The target was a response regulator from Bacteria candidate phyla, possibly a single domain of that protein.

Target sequence: MLMQPDANAPAPTPKLRKILCIEDEHFIGELYTRALTRAGYEVDVELDGQKGLAAAQTDAYDIILLDLMVPHITGIEVLRTLRDPRQTPKMHARIIITTNLEQRDDVRADIERQADGYIVKAEITPRQLVEFLAKLEP

Starting minibinder: DRDDRRRLARRIFREAFIAFRQLARNAARRASAGDDDAREIESELVDAFLRLEDEIDRLLRQQ

Predicted complex (target, then binder):
Amino acid sequence: MLMQPDANAPAPTPKLRKILCIEDEHFIGELYTRALTRAGYEVDVELDGQKGLAAAQTDAYDIILLDLMVPHITGIEVLRTLRDPRQTPKMHARIIITTNLEQRDDVRADIERQADGYIVKAEITPRQLVEFLAKLEP
Amino acid sequence: DRDDRRRLARRIFREAFIAFRQLARNAARRASAGDDDAREIESELVDAFLRLEDEIDRLLRQQ
């Protein structure tokens, strides 16, 4: 008889482990950091697009949470730079766009062609974000 | 009914997120202007919202 998994066994450690959060609002960054760290991720936060882009280009992260509205260079500009092979060699990281407001359908479709995911922050709880990220494949 | 409960929980989360975010932005602005108590208020808002999220999540998971 095959042994059934124990319902009390600890959840598997996430396969994607290191997250860069590019987010200038401390409230949101702290909410995400606490939820993601509790789920077993390592989280670094960058507060502006220019520093966030530089950190992303190190290819040190498995997941990038990229806010559309950050100072200096916008999240859309960061995304375009990360997806342009002349500016950024192909990275392994998954790029998930976060936004405070729903975008128009054509703008959202354009973003989703370049990104691996799209989250409206007021519609998805931090716990639901953890569940979404856990389903990403390397 | 379960669908009604889930819609209510989502609406509560969205409205709470918007409100707490605005309060936290106001506190951050005051802290930048030298109000040391406002920095502590921002941290307290994060803690309070996380407790609220736990309750919202509990509502979403009830049968």

All structures and outcomes described here were computed, and none has been confirmed by experiment.

The first mutant was p.Phe13Val/p.Asp57His. Phe13, in the binder's first helix, had rested against target Ala122, Ile124, Thr125 and Pro126, while Asp57, in its second, had formed a salt bridge with target Arg127. Introduced into this binder, the pair was a predicted setback for binding. His57 hydrogen-bonded to Arg127, but Val13 only grazed Thr125, and binder Arg14 and Phe17 lost contacts nearby. Valine was probably too short to fill the ring's place.

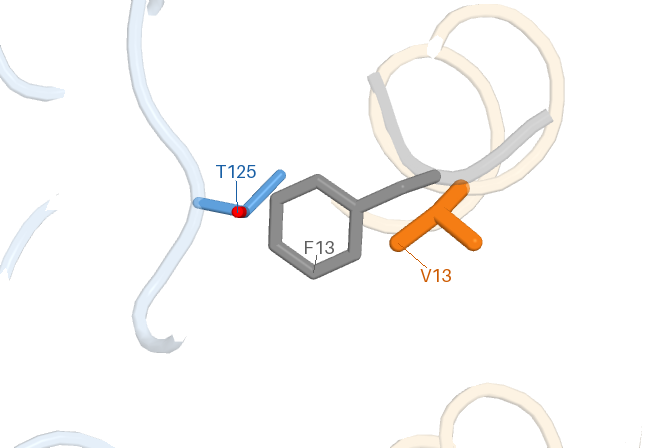
The p.Phe13Val site beside target Thr125, with the old binder laid onto the new pose, the old side chain gray, the new one orange and target residues blue. Only one of the repeated predictions is pictured each time, with dashes for its possible hydrogen bonds; the text goes by what most predictions agree on, which may be fewer bonds.

In p.Leu45Glu/p.Leu50Phe/p.Arg61Gln, all on the second helix, Leu45 had brushed target Phe27, Leu50 had lain against target Leu31 and Arg34, and Arg61 had paired with target Glu131. The predicted outcome was a large loss of binding. Phe50 additionally reached target Ala35 and Pro126, Glu45 stayed marginal, and Gln61 held no lasting contact. Crowding by the ring, an acid near Phe27 or the missing salt bridge could each have contributed.

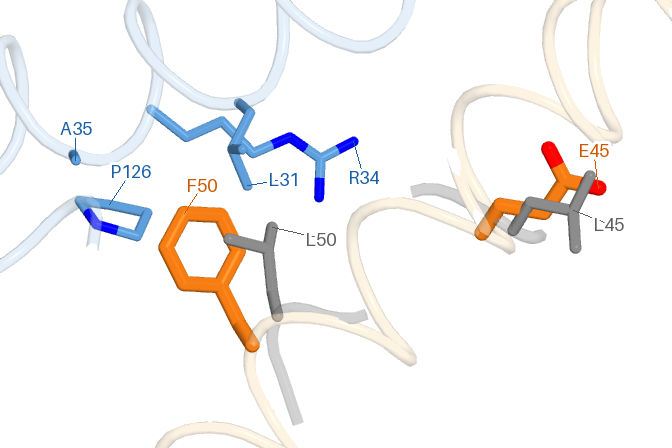
The p.Leu50Phe and p.Leu45Glu sites with target Leu31, Arg34, Ala35 and Pro126.

Next came p.Arg21Phe/p.Val46Glu. Arg21 had bridged to target Glu25 and touched Phe27 and Asn100, while Val46 had met target Phe27 and Glu30. Here, predicted binding suffered severely, and the binder could not be placed reliably. Removing a charge pair while setting an acid beside Glu30 offered a plausible explanation.

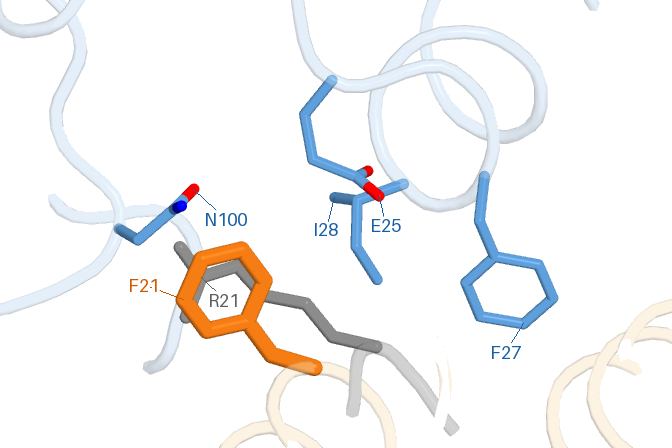
The p.Arg21Phe site with target Glu25, Phe27, Ile28 and Asn100.

The mutant p.Arg25Glu/p.Glu53Gln altered Arg25, which had leaned on target Glu25, and Glu53, which had touched target Thr125 and Pro126 and hydrogen-bonded to the Arg127 backbone. With both in place, modelled binding was weaker than for the parent sequence. Gln53 preserved those contacts, but the binder's new Glu25 disengaged and its Asp54 lost a salt bridge to Arg127. Both substitutions arguably made the charges less complementary.

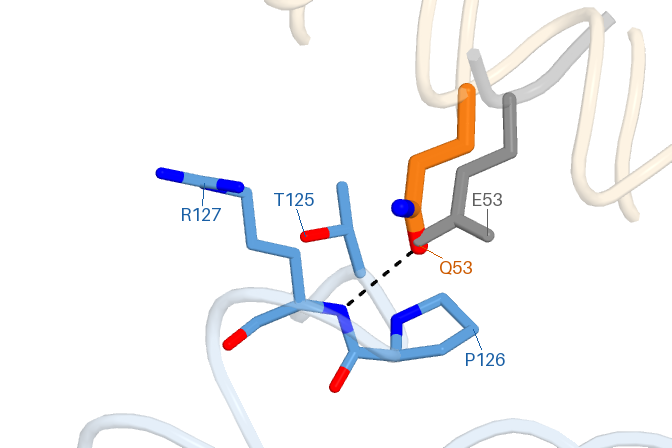
The p.Glu53Gln site with target Thr125, Pro126 and Arg127.

In p.Glu42Val/p.Asp57His, the second helix gave up Glu42, a hydrogen-bond partner of target His26, and Asp57, the charge partner of target Arg127. The combination was a predicted improvement for binding and became the parent sequence. Val42 lay against both His26 and target Phe27, and His57 stayed against Arg127. A nonpolar side chain may have suited that aromatic pair, though neither substitution was tested alone. Since His57 also appeared in the first mutant, the opposite results pointed to its companions.

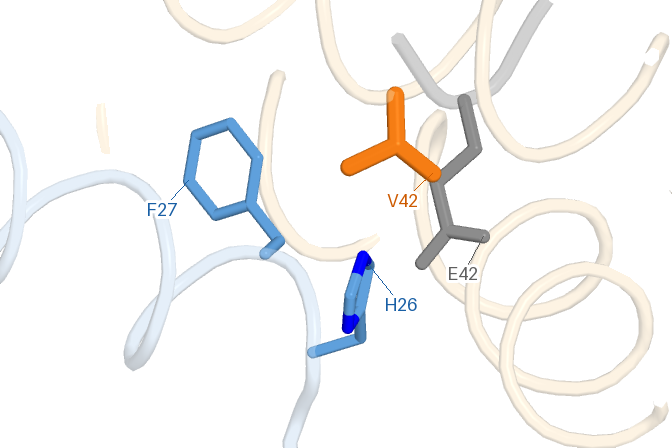
The p.Glu42Val site with target His26 and Phe27.

The substitutions p.Val46Ala/p.Leu50Met replaced Val46, then touching target Phe27, Glu30, Leu31 and Arg34, and Leu50, touching target Leu31, Arg34 and Pro126. The computed outcome was no real change in binding, and the parent sequence was retained. Ala46 let go of Leu31, while Met50 kept leucine's partners and added target Ala35. This patch seemed to tolerate modest aliphatic exchanges, or the two offset each other.

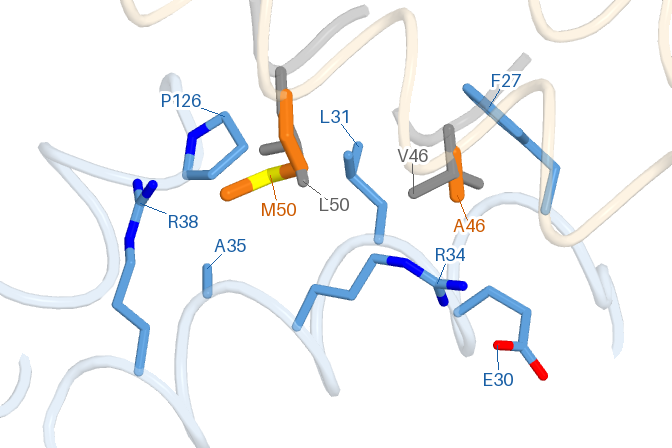
The p.Leu50Met and p.Val46Ala sites with target Phe27, Glu30, Leu31, Arg34, Ala35, Arg38 and Pro126.

Before p.Phe17Asp/p.Leu45Ile/p.Leu50Trp, Phe17 in the first helix had contacted target Ile28, Lys121 and Ala122, Leu45 had met target Phe27, and Leu50 had sat by target Leu31. Predicted binding suffered greatly. The binder adopted another pose, with Asp17 and Ile45 disengaged and Trp50 among target Tyr32, Lys121, Ile124 and their neighbours. Tryptophan's many contacts evidently could not compensate for a disrupted hydrophobic core.

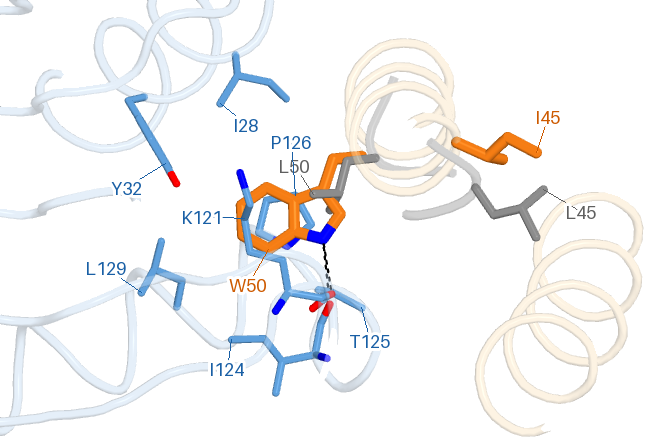
The p.Leu50Trp and p.Leu45Ile sites with target Tyr32, Lys121, Ile124 and Pro126, the old binder laid onto the new pose.

The mutant p.Asp47Gly/p.Leu50Tyr changed Asp47, salt-bridged to target Arg34, and Leu50, nestled between that arginine and target Leu31. Binding was expected to be much weaker than for the parent sequence. Gly47 scarcely reached Arg34, although Tyr50 kept leucine's partners and hydrogen-bonded to the Leu31 backbone. The lost charge pair, glycine's poor helix propensity and another bulky ring at position 50 were all candidate causes.

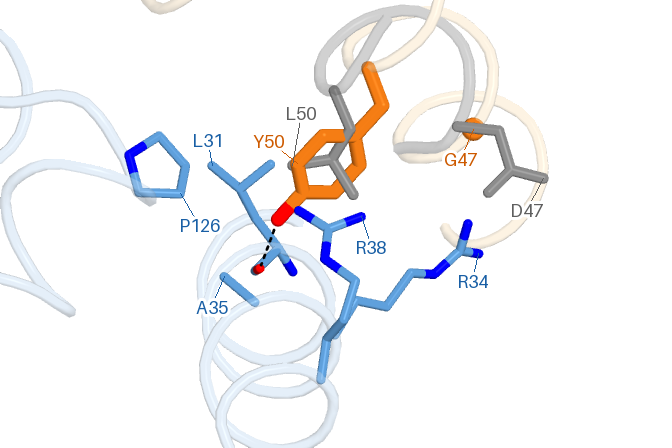
The p.Leu50Tyr and p.Asp47Gly sites with target Leu31, Arg34, Ala35, Arg38 and Pro126.

In p.Phe17Glu/p.Asp54Val, the residues replaced were Phe17, set against target Ile28, Lys121 and Ala122, and Asp54, paired with target Arg127. Together they were a major predicted setback for binding. No dependable arrangement of the complex emerged. Presumably a carboxylate fitted the phenyl ring's largely nonpolar site poorly, and valine could not balance the arginine's charge.

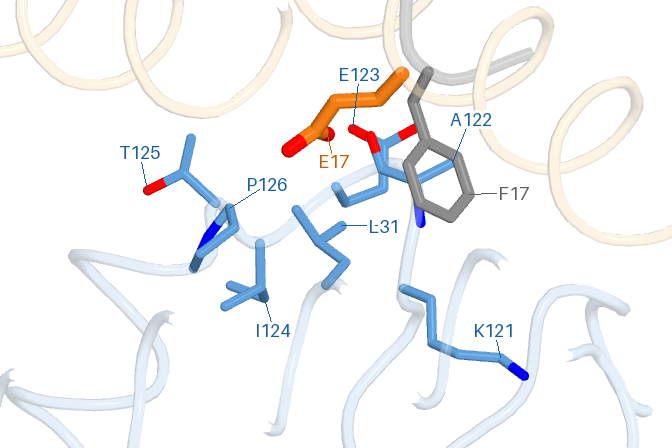
The p.Phe17Glu site with target Leu31 and Lys121 through Pro126, the mutant laid onto the earlier design's pose.

The first-helix pair p.Arg14Lys/p.Ala28Ile replaced Arg14, salt-bridged to target Glu123, and Ala28, which had touched target His26. The modelled outcome was a steep loss of binding. Lys14 met target Ala122 and Glu123 without the bridge, Ile28 of the binder pressed on target Glu25 and Phe27, and binder Phe13 and Phe17 each lost part of their footing. Either substitution might have nudged the helix out of position.

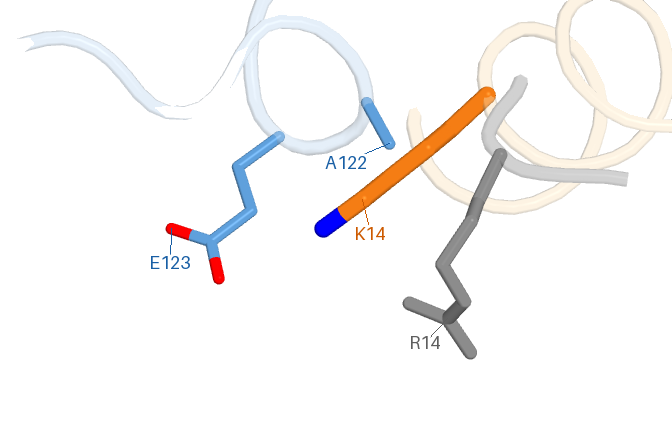
The p.Arg14Lys site with target Ala122 and Glu123.

The mutant p.Phe17Tyr/p.Val46Ile/p.Phe49Trp enlarged Phe17, beside target Ile28, Lys121 and Ala122, along with Val46 and Phe49, both against target Phe27 and Leu31. Computed binding suffered badly. Tyr17 added a hydrogen bond to target Asn100 and Ile46 kept valine's partners, but Trp49 exchanged Phe27 for target Pro126, and binder Phe13 lost most of its contacts. The core appeared to have little room for this combined bulk.

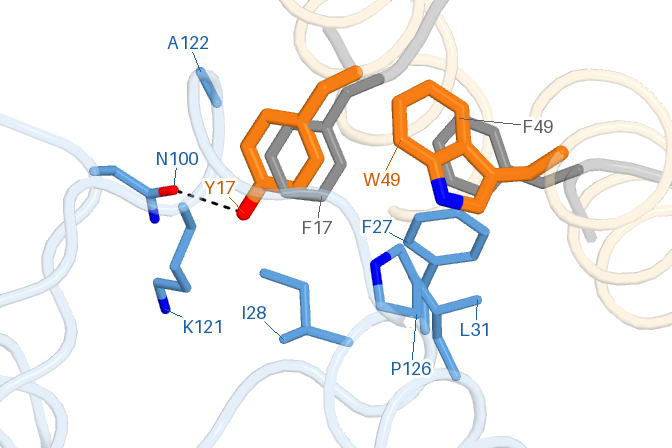
The p.Phe17Tyr and p.Phe49Trp sites with target Phe27, Ile28, Leu31, Asn100, Lys121, Ala122 and Pro126.

In p.Phe20His/p.Arg39Leu/p.Gln63Pro, Phe20 had rested on target Phe27, whereas Arg39 in the second helix and the terminal Gln63 had made no lasting contact. With these in place, predicted binding was stronger than for the parent sequence, and all three were carried forward. His20 retained Phe27, Leu39 reached target His26, and Pro63 remained uninvolved. Binder Phe17 also regained Phe27, and binder Ser43 switched its hydrogen bond from target Arg34 to Glu30. Fuller coverage of His26 and Phe27 was a plausible cause, though no substitution was isolated.

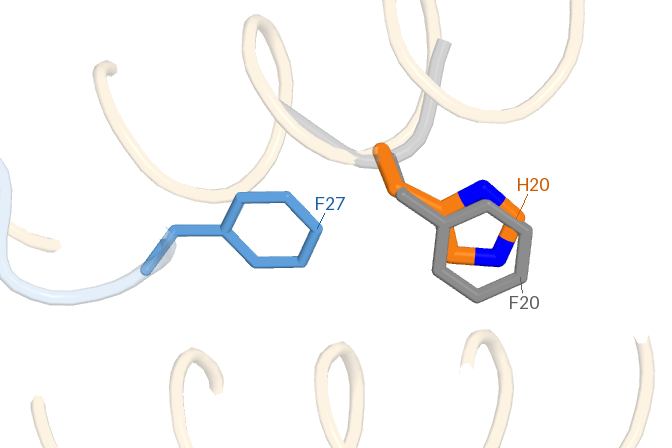
The p.Phe20His site with target Phe27.

The mutant p.Arg25Tyr/p.Leu39Tyr/p.Leu50Lys altered Arg25, against target Glu25, Leu39, against target His26, and Leu50, against target Leu31 and Arg34. It was a severe predicted setback for binding, leaving the binder's placement uncertain. A lysine between a leucine and a like-charged arginine was one likely liability, but the tyrosines could not be excluded.

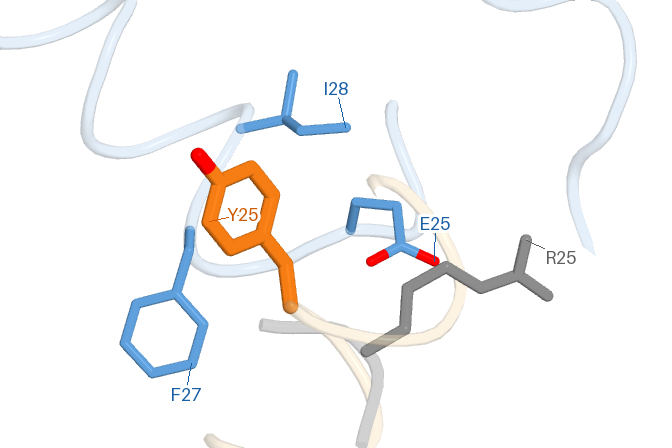
The p.Arg25Tyr site with target Glu25, Phe27 and Ile28.

In p.Phe13Trp/p.Ala28Asn, Phe13 had covered target Ala122 and Ile124 through Pro126, and Ala28 had only skimmed target His26. The expected outcome was a loss of binding. Trp13 hydrogen-bonded to the backbone of Ala122 and Ile124, and Asn28 to that of His26, while binder Arg25 left target Glu25. These largely richer contacts did not explain the decline.

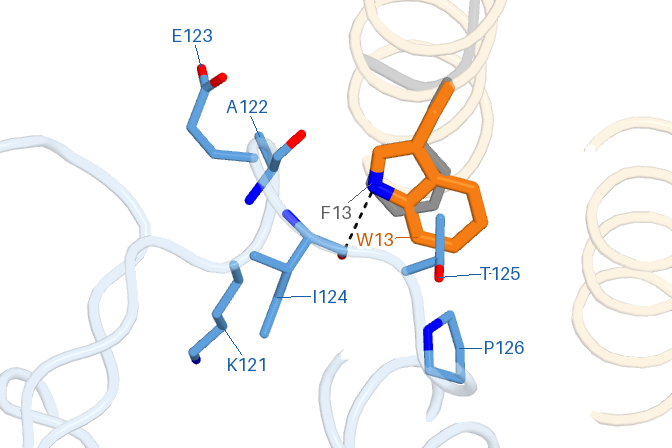
The p.Phe13Trp site with target Lys121 through Pro126.

The substitutions p.Phe17Trp/p.Arg21Lys/p.Asp47Asn replaced Phe17, then touching target Phe27, Ile28, Lys121 and Ala122, and the salt-bridging Arg21 and Asp47, partners of target Glu25 and Arg34. Modelled binding suffered heavily. Trp17 added target Leu31, but both bridges vanished, leaving hydrogen bonds from Lys21 to target Asn100 and from Asn47 to Arg34. Binder Leu39 also lost target His26. Chemically similar replacements apparently failed to preserve the fit.

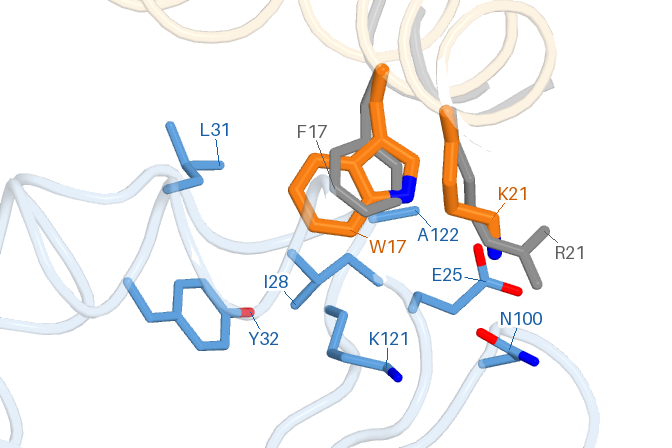
The p.Phe17Trp and p.Arg21Lys sites with target Glu25, Ile28, Leu31, Tyr32, Asn100, Lys121 and Ala122.

The mutant p.Phe13Val/p.Ala28Ile shortened Phe13, seated by target Ala122 and Ile124 through Pro126, and enlarged Ala28, at the edge of target His26. Predicted binding was far weaker than for the parent sequence, and no trustworthy pose was obtained. Each substitution had already accompanied a decline, consistent with a need for a ring at position 13 and little space at 28.

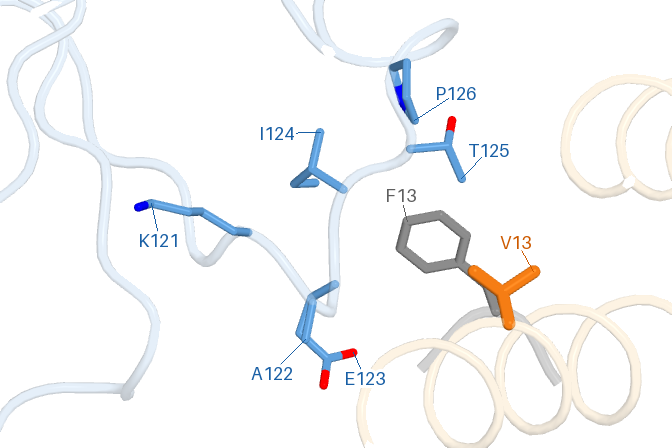
The p.Phe13Val site with target Lys121 through Pro126, the mutant laid onto the earlier design's pose.

In p.Arg14Phe/p.Glu53Asp, Arg14 had paired with target Glu123, and Glu53 had lain along target Thr125 and Pro126, hydrogen-bonding to Thr125 and the Arg127 backbone. The pair was a large predicted setback for binding. The shorter Asp53 kept those bonds but lost Pro126. Phe14 gave up the salt bridge and took over target Ala122 and Ile124 from binder Phe13. As with lysine at position 14, losing the bridge may have unsettled the neighbouring rings.

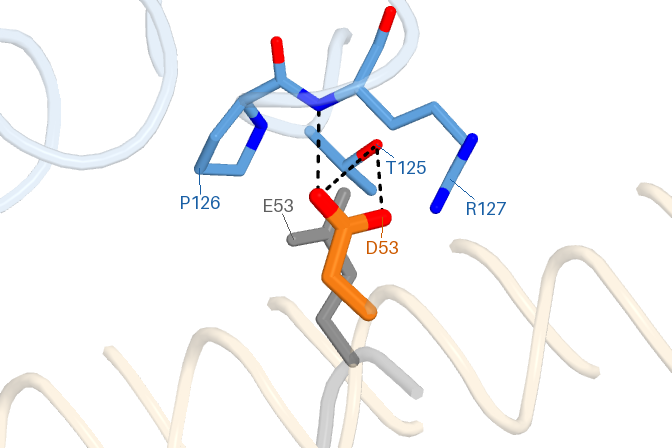
The p.Glu53Asp site with target Thr125, Pro126 and Arg127.

The mutant p.Arg25Gln/p.Asn26Ala changed Arg25, resting on target Glu25, and Asn26, which had no stable partner. The computed outcome was no real change in binding, so the parent sequence stood. Gln25 made only glancing contact with Glu25, and Ala26 made no steady contact. Binder position 25 thus seemed not to require a positive charge, although mutants carrying an acid or tyrosine there had fared worse.

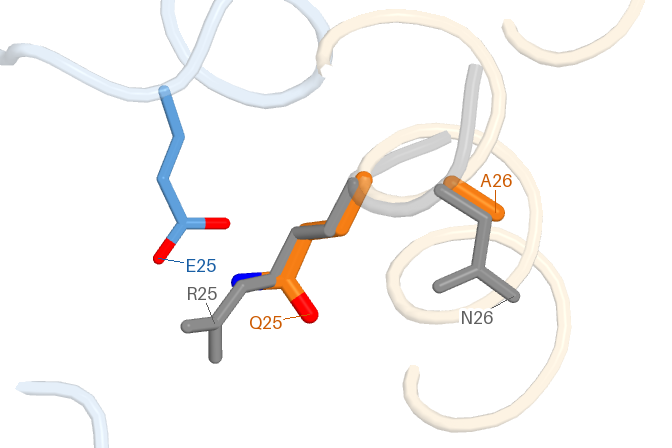
The p.Arg25Gln and p.Asn26Ala sites with target Glu25.

The best design overall carried p.Phe20His/p.Arg39Leu/p.Glu42Val/p.Asp57His/p.Gln63Pro. It had a confidently modelled interface and was predicted to bind better than the starting minibinder.

Final sequence: DRDDRRRLARRIFREAFIAHRQLARNAARRASAGDDDALEIVSELVDAFLRLEDEIHRLLRQP

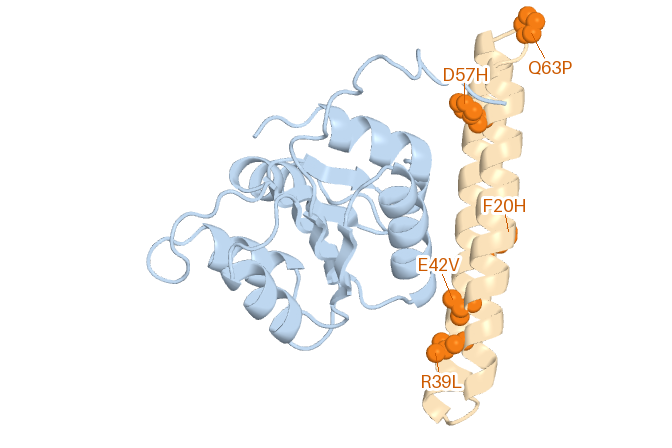
The final complex, with the target pale blue, the binder pale orange and side chains differing from the start as orange spheres.

Although substitutions were always tested in groups, the predictions favored a closely fitted hydrophobic core. That meant phenylalanine at binder positions 13 and 17, facing the target's Lys121 to Pro126 stretch and its Phe27 and Ile28, and Phe49 with modest aliphatic residues at 46 and 50 over target Leu31. Around target His26 and Phe27, they favored nonpolar Leu39 and Val42, accepted His20 and kept Ala28 small.

At the rim, they favored binder Arg14 and Arg21 opposite target Glu123 and Glu25, Asp47 and Asp54 opposite target Arg34 and Arg127, and Glu53 along target Thr125 and Pro126, with histidine acceptable at 57. They disfavored charges in the core, aromatic rings at 50, larger rings at 13, 17 or 49, valine at 13, and even conservative exchanges that broke the salt bridges of Arg14, Arg21 or Asp47.